Q: What surface of the target does this nanobody cover? The target is TusB, a sulfurtransferase complex subunit from a Candidatus Bathyarchaeota archaeon, and both chains are numbered sequentially.

Target: MKYLLIVSRILNGDFSKLILKLINECELKIYLVGDGVYNIKMVRIPFFTACRNDLEMRGVKADGLSSEEFYDRLVWDLMEWCDKVVFI

Starting nanobody: QVQLVESGGGLVQPGGSLRLSCAASGFTFSRGDFNWYRQVPGQGLEWVTSIKADGSTEYADSVKGRFTVSRDNPKSTVSLQMNSLKPEDTGVYYCMAITDEDPTVGHWGQGTQVTVSS

Structure prediction before any mutation:
């Protein structure tokens, strides 16, 4: 099962609990957009994808993609890669 | 078809030791980065340690000096040696792999239970 998780808001402690619900013997991709980038601080996840502009605007230190690369990858994963998607 | 299978969990007294193993298949093991996470009862996931393809390691402050992660590329296994165990180390331990084919995907095992209690 291929899960795509897209997070646009702050979940605080709920972020790590959400990830736990999704990892049941599955492949997981995580996209962080807008305020969702703040969730990086809650659990160390080395495989997330984040928009560079959103990270810089919020002072969150992490690697990010340009807006063009970010949305290109997101659209492909939504259309071709995932079996299920969770928007929050 | 990446597969990760954790083993080695069990019941141990405080101060004891356990060695966890993660058997990996379905990708080029020597190019993979591995992480151990744990789920504490009633809480979410907590990162424990990482071992990268180049052999470099990192540890959460709560386990430094007590836990040692290692990899055996010929056997396609990652091990976590846990010494001086405390009740707060109780939880389900998950192995997670990131492959070089797509580093944006986390591959997870089923977890193995570690219980530290009198």
């Amino acid at each position: 099962m291929k899960y795509l998780l897209i997070v646009s808001r702050i979940l605080n402690g709920d972020f790590s609990k959400l990830i736990l619900k999704l990892i049941n013997e599955c492949e997981l991709k995580i996209y962080l957009v807008g305020d969702g980038v703040y969730n990086i601080k809650m659990v160390r996840i080395p495989f997330f994808t984040a928009c560079r502009n959103d990270l810089e605007m919020r002072g969150v230190k992490a690697d990010g993609l340009s807006s063009e690369e970010f949305y290109d990858r997101l659209v492909w994963d939504l259309m071709e890669w995932c079996d299920k998607v969770v928007f929050i | 078809q990446v597969q990760l299978v954790e083993s080695g969990g069990g019941l141990v007294q405080p101060g004891g030791s356990l060695r966890l193993s993660c058997a990996a298949s379905g990708f080029t093991f020597s190019r993979g980065d591995f992480n151990w996470y744990r789920q504490v009862p009633g809480q979410g996931l907590e990162w424990v340690t990482s071992i990268k393809a180049d052999g470099s390691t990192e540890y959460a402050d709560s386990v430094k000096g007590r836990f040692t992660v290692s990899r055996d590329n010929p056997k396609s296994t990652v091990s976590l040696q846990m010494n001086s165990l405390k009740p707060e180390d109780t939880g389900v331990y998950y192995c997670m792999a990131i492959t070089d084919e797509d580093p944006t995907v986390g591959h997870w095992g089923q977890g193995t239970q570690v219980t530290v209690s009198s």

A: It covers a hydrophobic helix face (I19, L20, I23), a strand (E27 to K29) and a loop (R44 to F47). The binder's framework lies against the helix and reaches R44, as does E58 in CDR2. CDR3 rests on the target's P46 and F47 and runs along the strand, where the binder's G106 forms a backbone hydrogen bond with L28. All structures and binding effects here are computed estimates that no experiment has tested.

Q: What does G106H, in the binder's CDR3, do?

A: Predicted binding is far weaker, and the model finds no reliable placement for the nanobody. Glycine lets the backbone come close to the target's L28, and a histidine ring probably does not fit there.

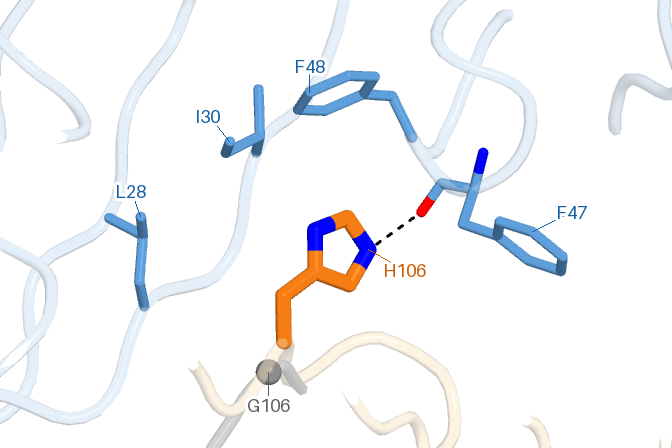
G106H beside target L28, I30, F47 and F48, with the old side chain in gray, the new one in orange and target residues in blue. Only one of the repeated predictions is pictured each time, with dashes for its possible hydrogen bonds; some don't hold up in repeat predictions, and the text doesn't count them.

Q: How about S50R in CDR2 together with G106L?

A: This mutant ranks far worse and has no convincing docked arrangement. S50 makes no steady target contact to begin with. Leucine may crowd the strand pairing, and arginine may be repelled by the target's R44, but their effects cannot be separated.

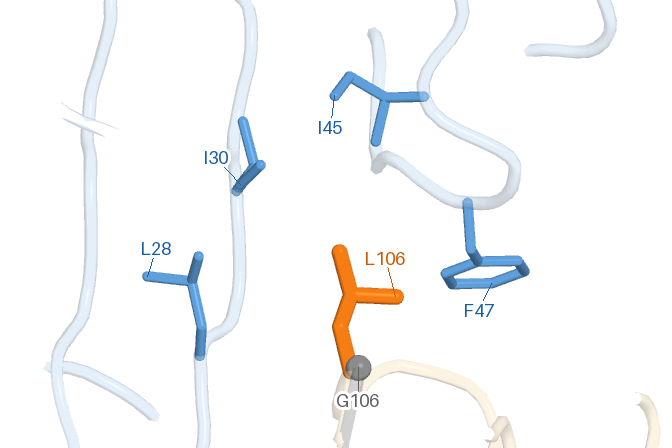
G106L with target L28, I30, I45 and F47.

Q: And T104E, in CDR3?

A: It is less likely to bind, by the model. Threonine only grazes the target, whereas glutamate forms salt bridges with its K29 and R73. However, it also sits near the target's negative D77, the binder's D102 loses its own bridge to K29, and L45 and V105 lose some packing. The new bridges apparently do not repay those costs.

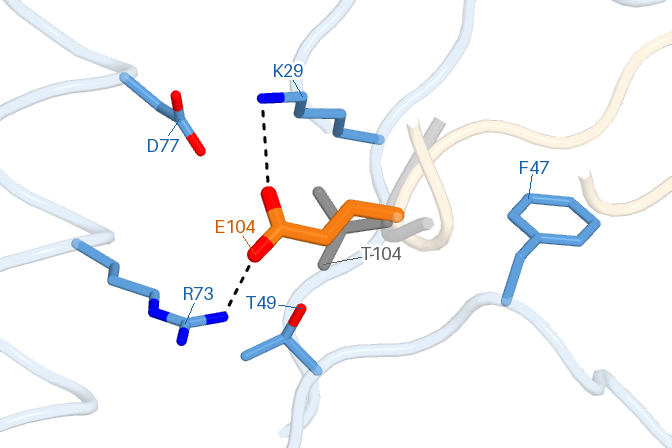
T104E among target K29, F47, T49, R73 and D77.

Q: What happens with G106A?

A: Predicted binding is weaker. The methyl group touches the target's F47, but the backbone hydrogen bond to L28 disappears, as does the packing of the binder's Y37 on target I45. That suggests the strand pairing is worth more than a small hydrophobic contact.

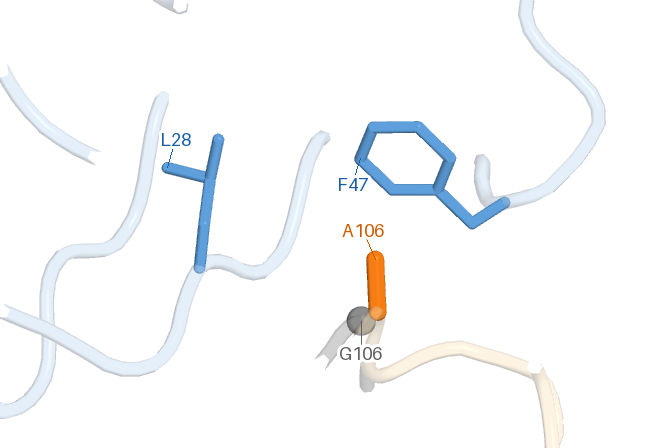
G106A next to target L28 and F47.

Q: How does V105I with G106N fare?

A: It ranks far worse, and the model cannot settle on a complex. In the starting design, V105 lies against the target's E27, K29 and W81 while G106 pairs with L28. Enlarging these neighbors may disrupt that fit, though neither mutation can be blamed individually.

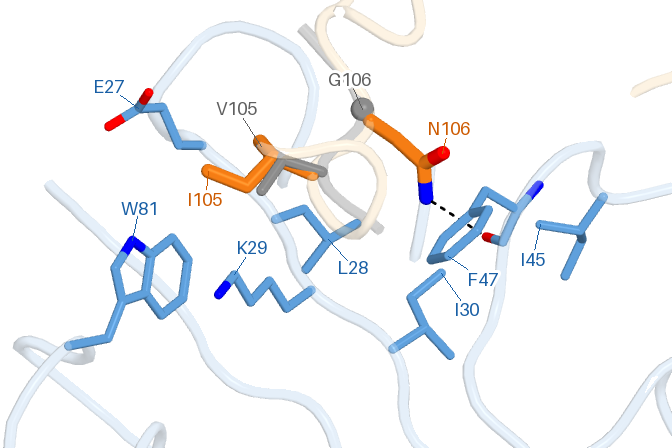
V105I and G106N with target E27, L28, K29, F47 and W81.

Q: What about E58Q, in CDR2?

A: Predicted binding is about the same. The salt bridge to the target's R44 becomes a hydrogen bond, so a neutral polar partner seems adequate here. The mutation is not kept.

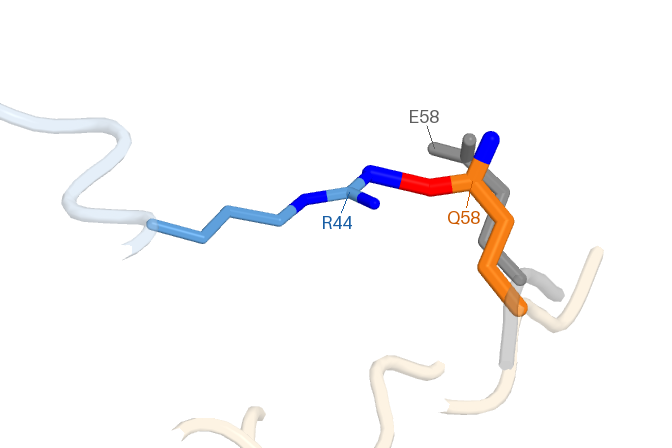
E58Q beside target R44.

Q: What does G106Y do?

A: The mutant is far less likely to bind, by the model, which gives it no dependable position on the target. As with histidine, a ring probably takes more room than the backbone pairing with L28 leaves.

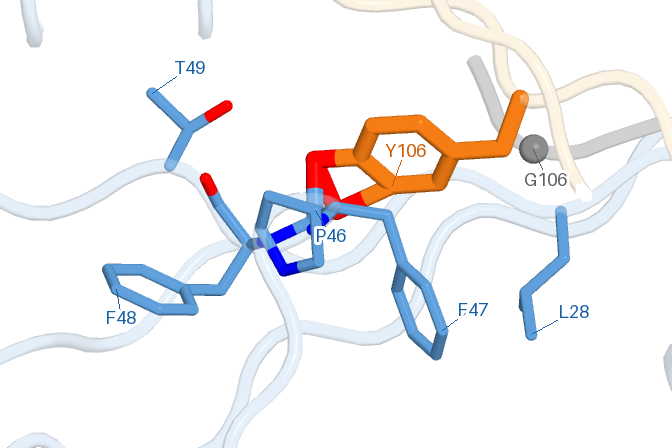
G106Y with target L28, P46, F47, F48 and T49.

Q: And T104L combined with G106F?

A: Predicted binding is far weaker, with no trustworthy complex to inspect. Leucine replaces a lightly touching threonine, and phenylalanine replaces the strand-pairing glycine. The other rings at 106 make phenylalanine the likelier cause, but this pair does not isolate it.

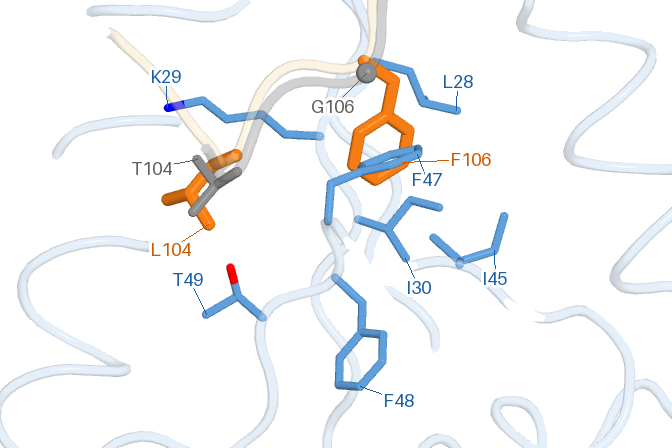
T104L and G106F, laid onto the earlier design's pose, near target L28, K29, F47 and T49.

Q: How does P103V, in CDR3, turn out?

A: Its rank is essentially unchanged. Proline only brushes the target's F47, and valine does no more than brush P46 and F47. The position appears peripheral, and proline stays.

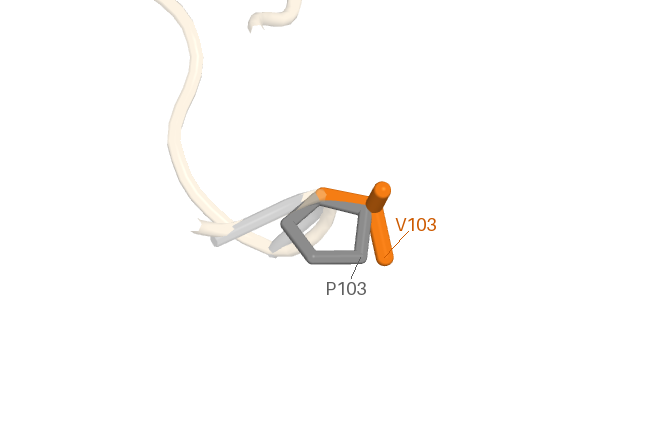
P103V, with no target residue close enough to be drawn.

Q: What about M96A, in the same loop?

A: It ranks far worse. Methionine lies against the target's P46 and F47, while alanine makes no steady contact. The binder's L45 also loses its packing on target I23, though it gains a backbone hydrogen bond to S16. The long nonpolar side chain probably fills space that a methyl group leaves empty.

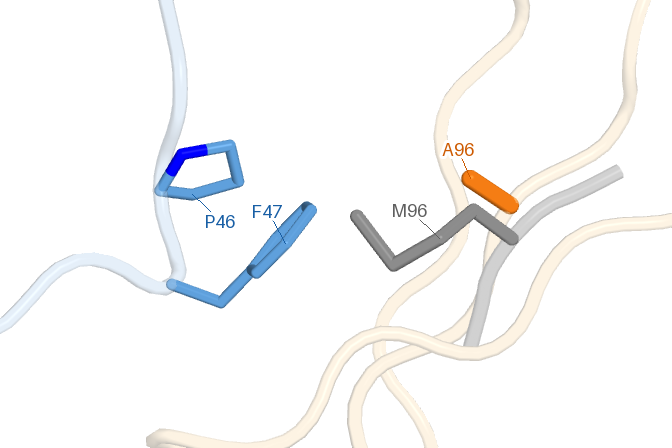
M96A with target P46 and F47.

Q: What does S50E do?

A: Predicted binding is stronger. Serine has no steady partner, but glutamate reaches the target's R44 and forms a salt bridge, joining the binder's E58. An arginine can engage several acceptors, and no existing contact is lost, which probably explains the gain. This mutant replaces the start as the best design so far.

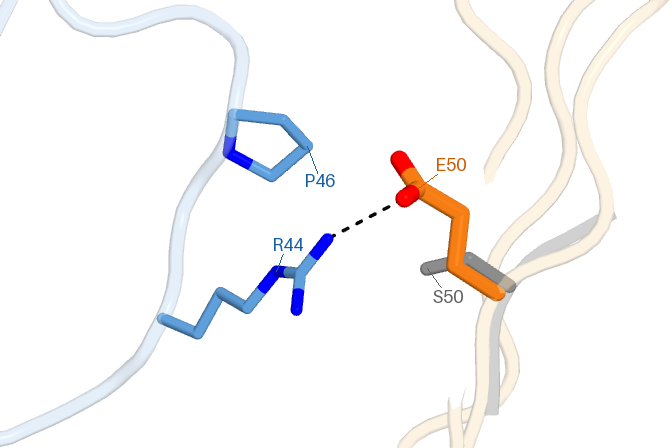
S50E near target R44 and P46.

Q: On that design, what does G106S do?

A: It ranks better. Serine keeps the backbone hydrogen bond with the target's L28, adds another hydrogen bond to that residue's backbone, and touches F47. The binder's H107 gains a hydrogen bond to target E27, while Y37 loses its packing on I45. Serine seems small enough to fit, with a hydroxyl that reinforces the pairing. The best design so far now carries S50E and G106S.

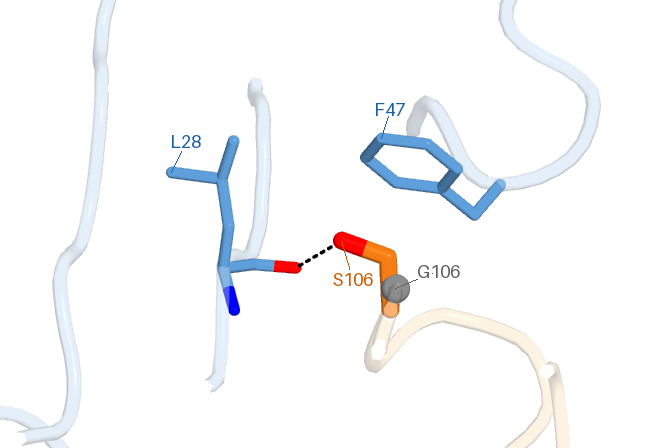
G106S beside target L28 and F47.

Q: How about adding T104S and V105N?

A: The mutant is more likely to bind, by the model. S104 touches the target only lightly, much as threonine does. N105 keeps valine's packing on the target's K29 and W81 and hydrogen bonds to E27, which H107 stops doing. The binder's Y37 regains its contact with I45. This comparison cannot divide the credit, and both mutations join the best design so far.

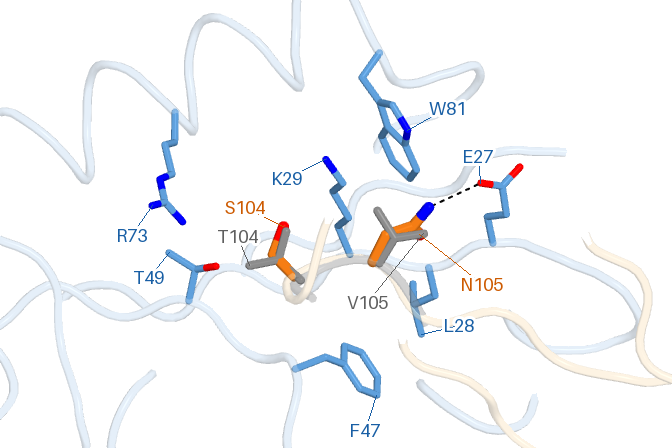
T104S and V105N with target E27, K29, F47, T49 and W81.

Q: What happens with N35L, in CDR1?

A: Predicted binding stays about level. Leucine rests on the target's P46, which asparagine hardly reaches, but the binder's M96 loses its contact with P46 and L45 loses its contact with I19. It looks like an even trade, and N35 is retained.

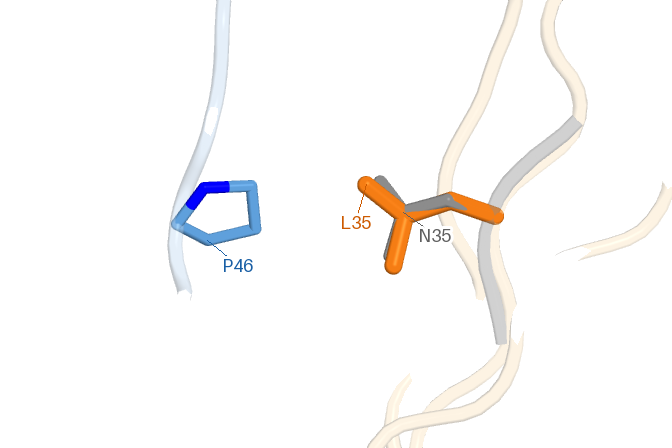
N35L next to target P46.

Q: And S104L?

A: It ranks worse than the best design so far. Leucine turns serine's faint contact into packing on the target's T49 and R73, but the binder's Y37 comes away from I45. As with glutamate here, a longer side chain may gain local contacts by disturbing the fit elsewhere.

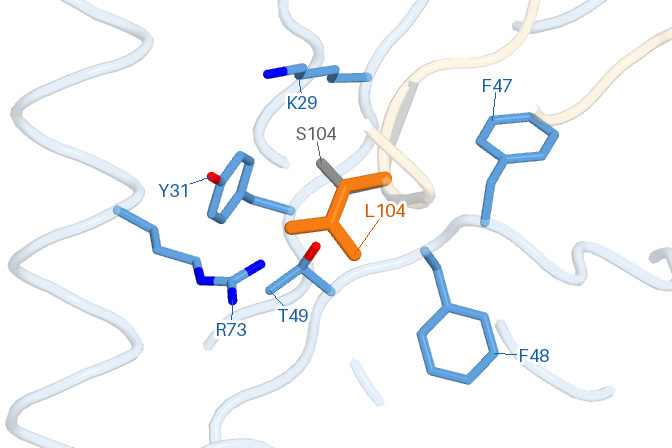
S104L among target K29, F47, T49 and R73.

Q: What does S106M do?

A: Predicted binding is far weaker. Methionine keeps the backbone pairing with the target's L28 and packs on L28, I30 and P46, but serine's extra hydrogen bond and its F47 contact are gone. The binder's Y37 moves from I45 to P46, and L45 loses its hold on S16 and I23. Making room for methionine seems to displace the framework.

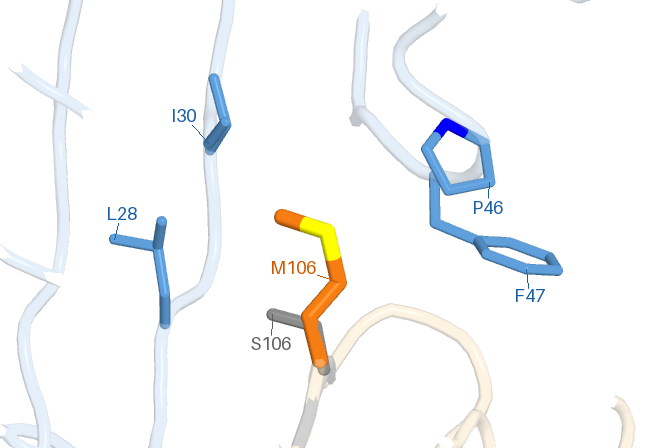
S106M with target L28, I30, P46 and F47.

Q: How does S106A compare?

A: It is far less likely to bind, by the model. Alanine still touches the target's F47, but the hydrogen bonding to L28 vanishes. The binder's Y37, L45 and N105 also lose contacts with I45, S16 and W81, respectively. Since alanine is serine without the hydroxyl, that group appears to matter beyond serine's small size.

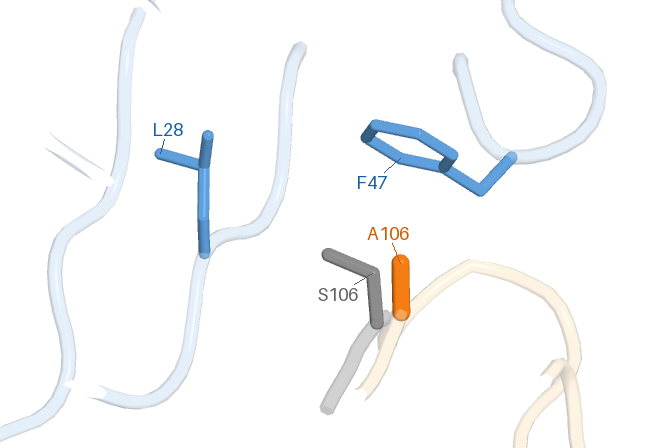
S106A beside target L28 and F47.

Q: What about N105V?

A: It ranks worse. Valine lies against the target's E27, K29 and W81 but cannot make asparagine's hydrogen bond to E27. With S104 unchanged, this shows that asparagine contributes in its own right, probably through that bond.

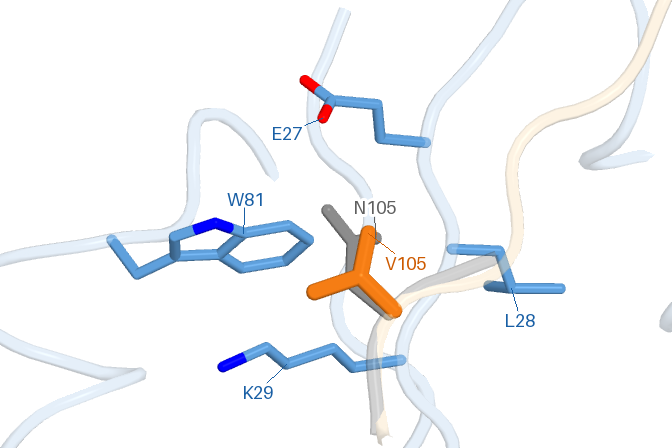
N105V with target E27, L28, K29 and W81.

Q: Which design comes out best overall?

A: The one carrying S50E, T104S, V105N and G106S. It ranks far better than the start, and its interface is predicted with confidence.

Final nanobody: QVQLVESGGGLVQPGGSLRLSCAASGFTFSRGDFNWYRQVPGQGLEWVTEIKADGSTEYADSVKGRFTVSRDNPKSTVSLQMNSLKPEDTGVYYCMAITDEDPSNSHWGQGTQVTVSS

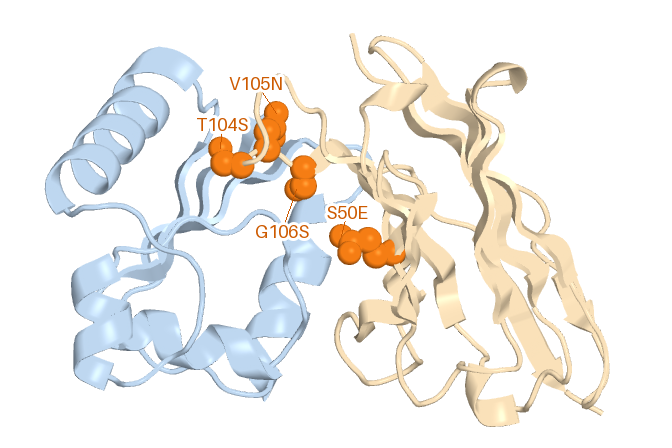
The whole final complex, with the target in pale blue, the binder in pale orange and the side chains that differ from the start as orange spheres.

Q: So what does this target want from a binder?

A: The predictions favor a close, hydrogen-bonded fit along the target's E27 to K29 strand. Binder position 106 does best as serine, with glycine next, and 105 prefers asparagine to valine beside E27. D102 pairs with K29, and the backbones of W108 and G109 extend the bonding to the target's C26 and E25.

The target's P46 and F47 call for substantial nonpolar side chains, supplied by M96 and I98. The binder's L45, Y94 and W108 cover the hydrophobic helix, although of these packing residues only M96 is probed by mutation. The target's R44, which Y37 and W47 also contact, favors glutamate at 50 and accepts glutamate or glutamine at 58.

The predictions argue against alanine or bulky side chains at 106, glutamate or leucine at 104, and trimming M96 to alanine. Across these mutants, a new contact tends to help only when the strand pairing and most of the surrounding packing survive.